# Designing a nanobody against a DUF1707 domain-containing protein

The surface this nanobody covers is mostly helical, mixing hydrophobic and charged side chains, with contributions from strands and loops. It belongs to a DUF1707 domain-containing protein from Synechococcaceae cyanobacterium SM2_3_1.

Target sequence: MDIASVRAIVDRALADGKLTAAEHDEIEAAILADGVVTVEEMELLESIAEQVRQGQIELIGPDGRPV

Starting nanobody: EVQLVESGGGLVQPGGSLRLSCAASGRTVSVNSMAWFRQAPGQEREFVAGIIVSNRSTLYADSVRGRFTNSRDNSKNTLYLQMNSLRAEDTAVYYCAAGIFNIPAALSRPGVYLYWGQGTLVTVSS

In silico complex, binder last:
Amino acid sequence: MDIASVRAIVDRALADGKLTAAEHDEIEAAILADGVVTVEEMELLESIAEQVRQGQIELIGPDGRPV
Amino acid sequence: EVQLVESGGGLVQPGGSLRLSCAASGRTVSVNSMAWFRQAPGQEREFVAGIIVSNRSTLYADSVRGRFTNSRDNSKNTLYLQMNSLRAEDTAVYYCAAGIFNIPAALSRPGVYLYWGQGTLVTVSS
Repeated sequence: MDIASVRAIVDRALADGKLTAAEHDEIEAAILADGVVTVEEMELLESIAEQVRQGQIELIGPDGRPV
Repeated sequence: EVQLVESGGGLVQPGGSLRLSCAASGRTVSVNSMAWFRQAPGQEREFVAGIIVSNRSTLYADSVRGRFTNSRDNSKNTLYLQMNSLRAEDTAVYYCAAGIFNIPAALSRPGVYLYWGQGTLVTVSS
């Protein structure tokens, strides 16, 4: 899985301001798919975390409620 | 929202031991990683040890490997750091951090963590 595929998943999640449990799992699976975690992928994870800290993304649990 | 409270810091002689605790409370179901970082005066925050909650996979900074042991009590949502053979350079404020990612390679990166404790001071003084 290349970085462009991971970014597309992230862009989709960011478009509605919500990161669902399924999207979270999909992003992590894509990052781990080839057994190598790149610096670019780690920076992407940091960007997601920053957007959550800033309130731009809301984390949604598997029951559909905010976590 | 997750709250993290560190405890167990104090003054100890070189060669001594301390055990730090970090109790997590709140919406802890989303906590998938936890770590210890430390910061000495005038220095940047430094990774010490991290753990993936689900499989207990642990990463240590080279400077503490063999001396510190990271462990977690899943039933209490509490992270422990057993610090043995303490040295003067271990003197710092120790911070607990928690995040959502299950990525062992990212454990050492402070930017992946969502929640931070207020810190507990460890002083190693001869």

Residues are numbered sequentially along each chain, not by an antibody scheme. Every structure and binding outcome here is computed rather than measured. Each trial makes substitutions in the template, the best binder so far.

## Trial 1

Problem: Val112, in the binder's CDR3 loop, rests against target Glu46. Is the predicted effect of V112R on affinity positive, negative, or null?

Solution: Strongly negative, and the template stands. The variant cannot be placed reliably on the target, so there are no contacts to explain the loss.

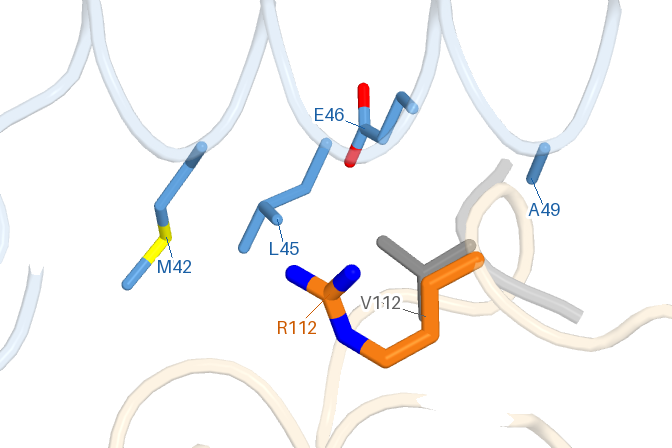
V112R with target Met42, Leu45, Glu46 and Ala49; close-ups show the old side chain in gray, the new in orange and target residues in blue. Only one of the repeated predictions is pictured each time, with dashes for its possible hydrogen bonds; only those that persist from model to model count as bonds in the text.

## Trial 2

Problem: Binder Ser30, in CDR1, touches target Val67, while Gly111 in CDR3 makes a backbone hydrogen bond to target Arg53. What do S30M and G111R together do to binding?

Solution: They enhance predicted binding, and both enter the template. Met30 reaches target Ala21 and His24 as well as Val67. Arg111 keeps the backbone bond and lies against target Glu46. Other contacts shift, including the loss of a hydrogen bond from binder Asn102 to target Glu28. The longer side chains may cover more surface, but this trial cannot credit either alone.

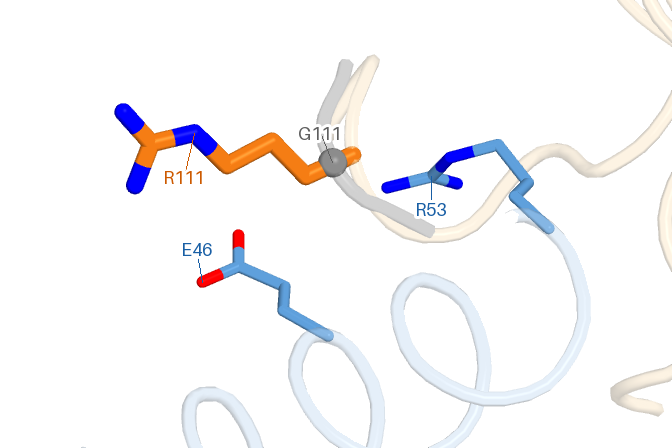
G111R with target Glu46 and Arg53.

## Trial 3

Problem: Binder Ala106, in CDR3, touches target Met42. Would the A106H variant outcompete the template for the target?

Solution: No, it is predicted to lose, so alanine stays. His106 still touches target Met42, and binder Arg27 gains a hydrogen bond to the backbone of target Pro66. These contacts do not explain the loss, though a bulky polar ring may suit this hydrophobic patch poorly.

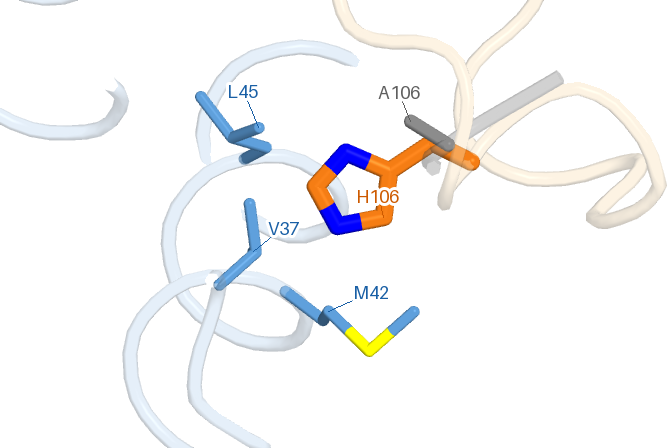
A106H with target Val37, Met42 and Leu45.

## Trial 4

Problem: Binder Ile103, in CDR3, sits against target Glu28, Ile31, Leu32 and Leu45. How does I103D alter the interaction?

Solution: The modelled interaction is diminished, and isoleucine stays. Asp103 makes a backbone hydrogen bond to target Glu28 and touches Leu32, but leaves Ile31 and Leu45. Binder Phe101 also loses its packing against target His24, Leu45 and Ile48. A carboxylate is probably costly to bury among hydrophobic groups, especially beside a glutamate.

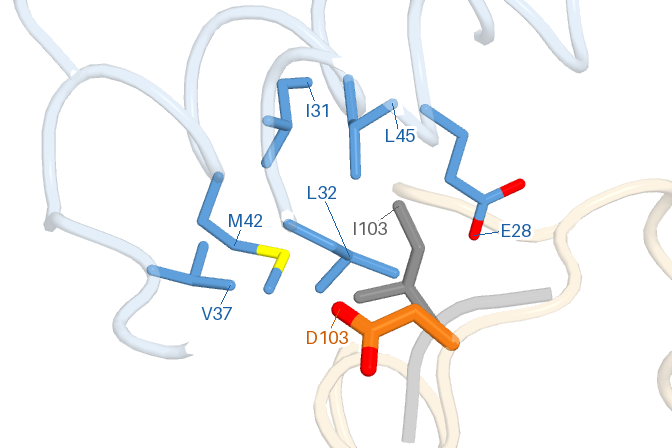
I103D with target Glu28, Ile31, Leu32 and Leu45.

## Trial 5

Problem: Binder Arg27, in CDR1, touches target Val67 near the like-charged Arg65. Binder Arg109, in CDR3, touches target Met42 and forms a salt bridge with Glu46. Would I regret ordering R27Y with R109K?

Solution: Probably; predicted binding gets worse, and neither is kept. Tyr27 hydrogen-bonds to target Asp63 and contacts Pro66 and Val67. Lys109 still meets target Met42 but loses the salt bridge. That loss may outweigh the tyrosine's new contacts, although the two effects are not separated.

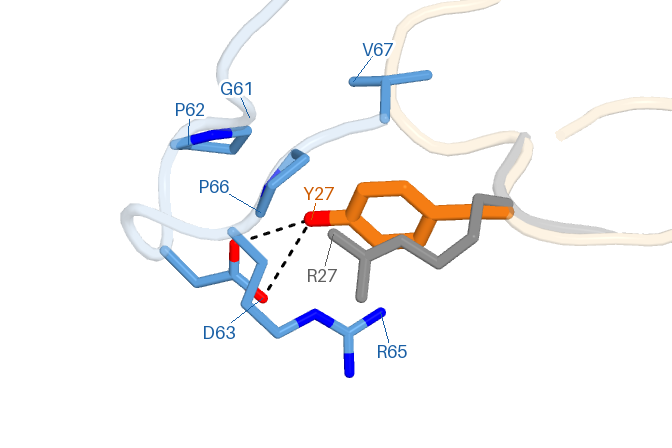
R27Y with target Asp63, Arg65, Pro66 and Val67.

## Trial 6

Problem: Binder Ala106 offers target Met42 a single methyl group as its side chain. Does the A106V variant retain less affinity than the template?

Solution: No, it is predicted to hold more, and A106V joins the template. Val106 contacts both Met42 and Leu45 on the target. Set beside the histidine result, this suggests that the site rewards a modest, nonpolar increase in size.

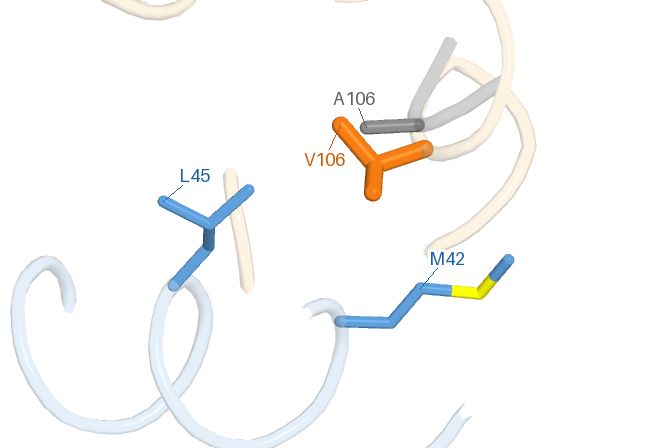
A106V with target Met42 and Leu45.

## Trial 7

Problem: Binder Ile100, in CDR3, touches target His24 and Leu59 and makes a backbone hydrogen bond to that histidine. Is the predicted effect of I100M on affinity positive, negative, or null?

Solution: Essentially null, so isoleucine stays. Met100 reproduces the same contacts, suggesting that either hydrophobic shape serves here.

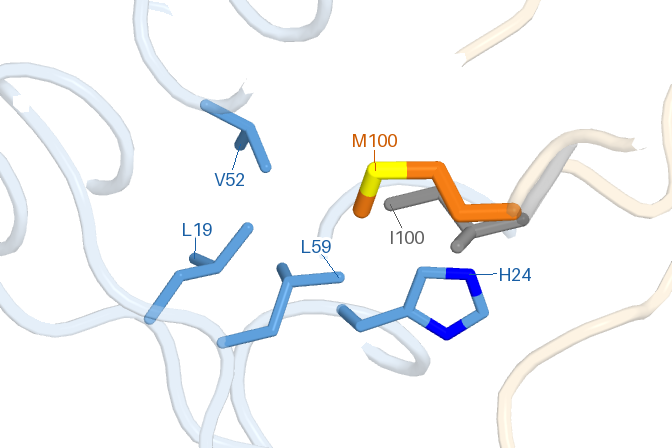
I100M with target Leu19, His24, Val52 and Leu59.

## Trial 8

Problem: In the current template, binder Ile103 contacts target Ile31, Leu32 and Leu45. What does I103L do to binding?

Solution: It leaves predicted binding about unchanged and is not adopted. Leu103 touches target Glu28 and Leu32, while binder Val106 loses contact with target Leu45. Given the aspartate result, hydrophobic character seems to matter more than exact branching in this template.

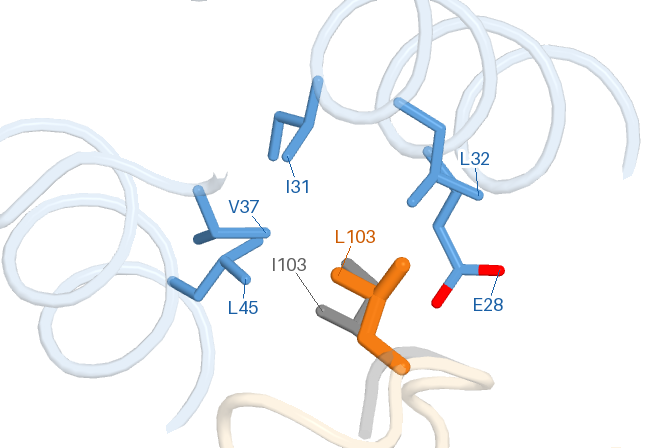
I103L with target Glu28, Ile31, Leu32 and Leu45.

## Trial 9

Problem: Binder Met30 now lies against target His24 and Val67. Would the M30S variant outcompete the template?

Solution: No, it is expected to lose, and methionine stays. Ser30 reaches only target Val67. Binder Val29 also parts from target Pro62, and binder Ile100 stops packing against target His24. This reversal isolates one substitution from trial 2 and supports a contribution from Met30 itself, perhaps because its long nonpolar chain steadies neighboring contacts.

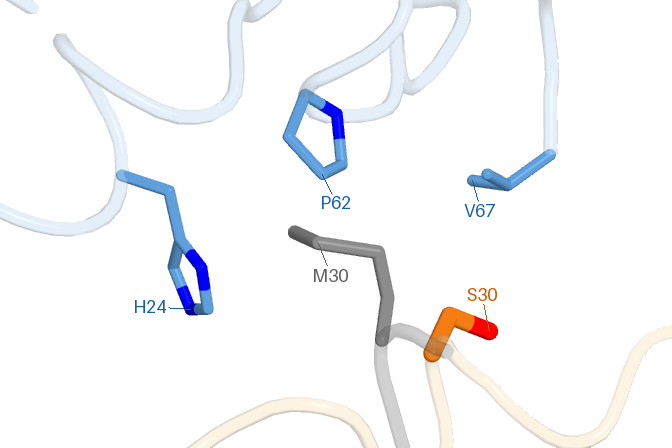
M30S with target His24, Pro62 and Val67.

## Trial 10

Problem: Binder Arg109 rests on target Met42 and pairs its charge with target Glu46. How does R109T alter the interaction?

Solution: The computed interaction is diminished, so arginine stays. Thr109 touches both target residues but cannot form a salt bridge. Target Leu45 also exchanges contact with binder Val106 for contact with binder Val112. Both the threonine and the earlier lysine lack the bridge, making its loss a likely cause.

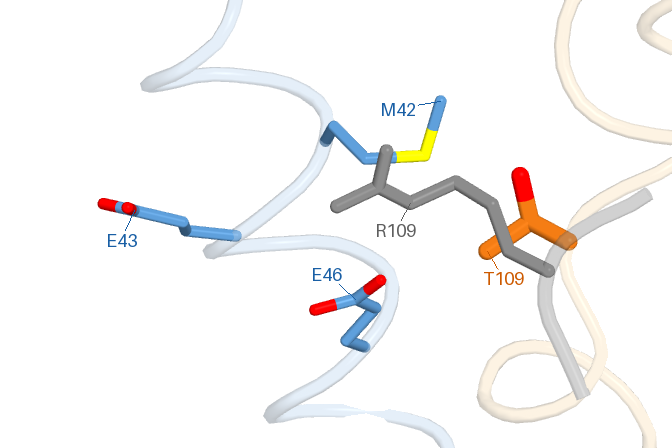
R109T with target Met42, Glu43 and Glu46.

## Trial 11

Problem: Binder Val112 still touches target Glu46, in a template that now carries S30M, A106V and G111R. Would I regret ordering V112R here?

Solution: Probably; predicted binding gets far worse, and valine stays. Arg112 only grazes target Glu46 and Ala49. A long charged side chain may not fit where compact valine sits, so a nearby glutamate is no guarantee of a salt bridge.

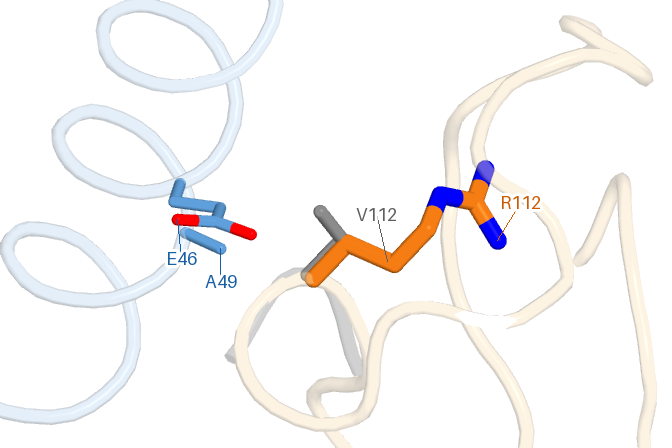
V112R with target Glu46 and Ala49.

## Trial 12

Problem: Binder Phe101, in CDR3, contacts target His24, Leu45 and Ile48. Does the F101I variant retain less affinity than the template?

Solution: No, it is predicted to hold more, and F101I is carried forward. Ile101 touches only target Leu45. Binder Met30 trades target His24 for Gly61, while binder Ile103 and Ala105 lose target Leu45 and Val37, respectively. These thinner contacts do not explain the gain; possibly the smaller side chain lets the loop settle with less strain.

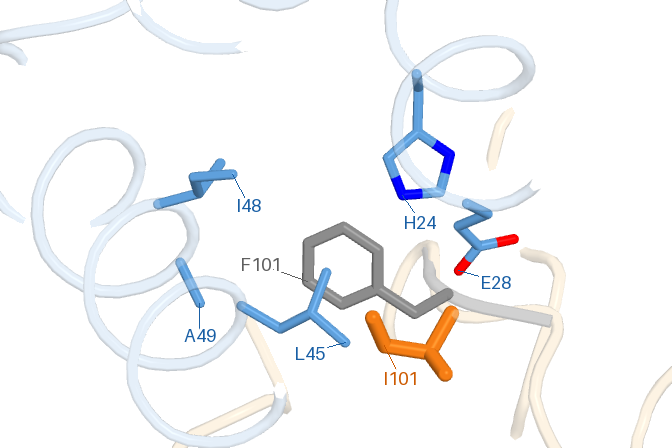
F101I with target His24, Glu28, Leu45 and Ile48.

## Trial 13

Problem: Binder Tyr113, in CDR3, hydrogen-bonds through its backbone to target Arg53. Is the predicted effect of Y113H on affinity positive, negative, or null?

Solution: About null, and tyrosine stays. His113 keeps the bond, probably because a main-chain contact depends little on which ring is attached.

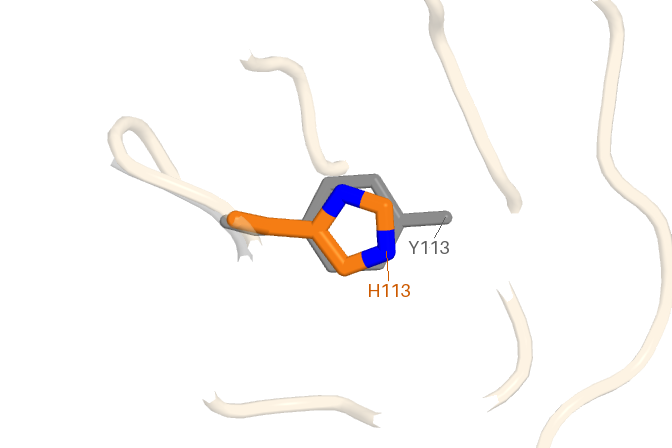
Y113H, with no target residue close enough to be drawn.

## Trial 14

Problem: Binder Arg111 touches target Glu46 and makes a backbone hydrogen bond to target Arg53, whose positive charge lies near its own. What does R111K do to binding?

Solution: It leaves modelled binding much the same, so arginine stays. Lys111 preserves both contacts without the close approach of like charges, which suggests that this repulsion costs little.

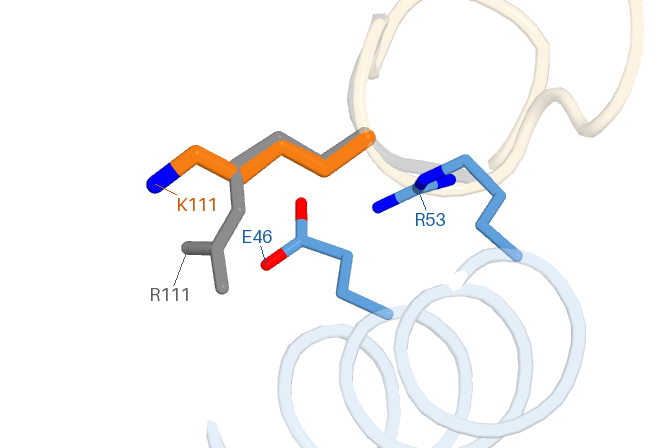
R111K with target Glu46 and Arg53.

## Trial 15

Problem: Binder Val29, in CDR1, leans on Pro62 in a target loop. Would the V29G variant outcompete the template?

Solution: Plausibly not; they are predicted to be evenly matched, and valine stays. Gly29 hardly reaches the proline, so this contact appears to contribute little.

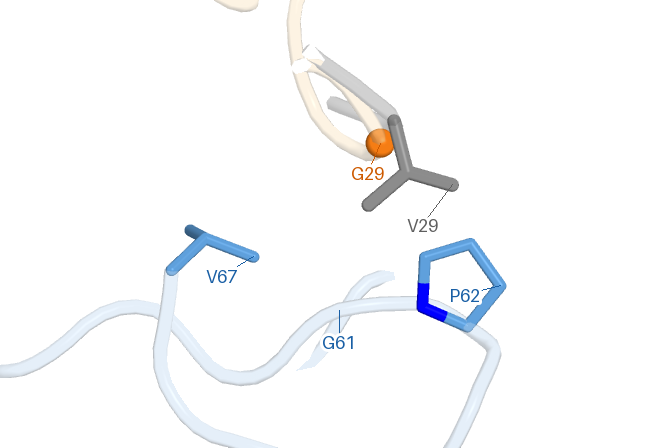
V29G with target Gly61, Pro62 and Val67.

## Trial 16

Problem: Binder Asn102, in CDR3, makes a backbone hydrogen bond to target Glu28. How does N102H alter the interaction?

Solution: It leaves the predicted strength about unaltered, and asparagine stays. His102 keeps the backbone bond, adds another hydrogen bond and packs against the same glutamate. The cost of stripping water from these polar groups may cancel the benefit.

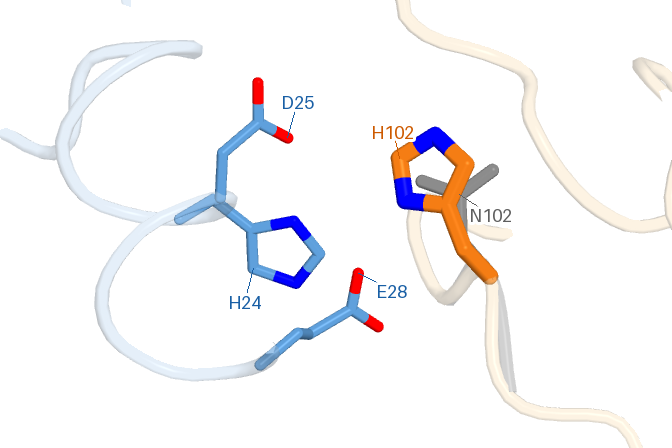
N102H with target His24, Asp25 and Glu28.

## Trial 17

Problem: Binder Ile101 touches target Leu45, and binder Ile103 touches target Glu28 and Leu32. Would I regret ordering I101L with I103L?

Solution: Probably; predicted binding gets far worse, and neither is kept. Leu101 contacts target Glu28 as well as Leu45, and Leu103 keeps its predecessor's partners. Among other shifts, binder Val106 moves from target Leu45 to Met42. The contacts do not explain so large a loss. I103L alone is neutral in trial 8, but that template has Phe101, so either Leu101 or the combination could be responsible.

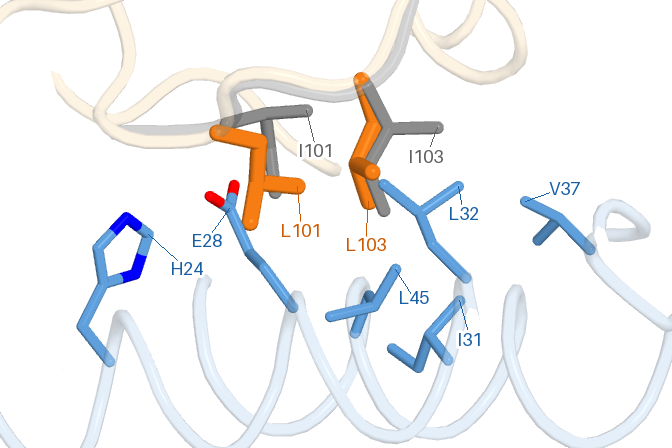
I101L and I103L with target His24, Glu28, Leu32 and Leu45.

## The resulting design

The best design carries S30M, F101I, A106V and G111R. It is predicted to bind far better than the starting nanobody, with a confidently modelled interface.

Final sequence: EVQLVESGGGLVQPGGSLRLSCAASGRTVMVNSMAWFRQAPGQEREFVAGIIVSNRSTLYADSVRGRFTNSRDNSKNTLYLQMNSLRAEDTAVYYCAAGIINIPAVLSRPRVYLYWGQGTLVTVSS

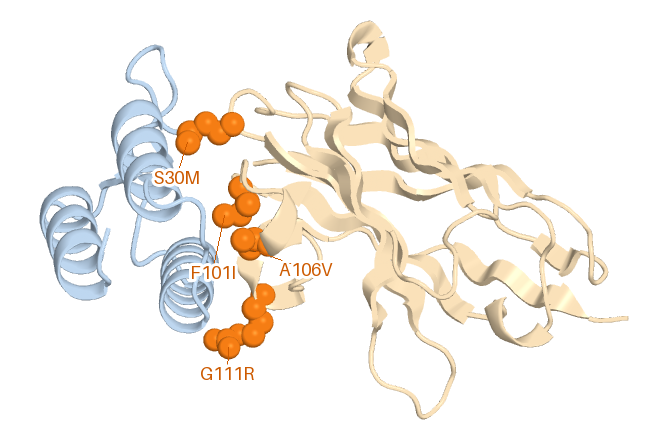
The final complex, with the target in pale blue, the binder in pale orange and side chains that differ from the start as orange spheres.

## What this target wants from a binder

The predictions favor a CDR3 that lays medium-sized hydrophobic side chains on the target's helices: binder Ile101 and Val106 on target Leu45, and binder Ile103 on target Leu32. Binder position 100 accepts isoleucine or methionine against target His24 and Leu59. In CDR1, methionine is favored over serine at position 30, near target Val67.

Among polar contacts, they favor keeping binder Arg109 paired with target Glu46, and compact Val112 beside it on the binder. Binder positions 102, 111 and 113 make backbone hydrogen bonds to target Glu28 or Arg53 and tolerate the alternatives tried.

On the binder, the predictions argue against arginine at 112, aspartate at 103, histidine at 106, threonine at 109, and leucines at 101 and 103 together. Side-chain fit appears to be a better guide than simply adding contacts.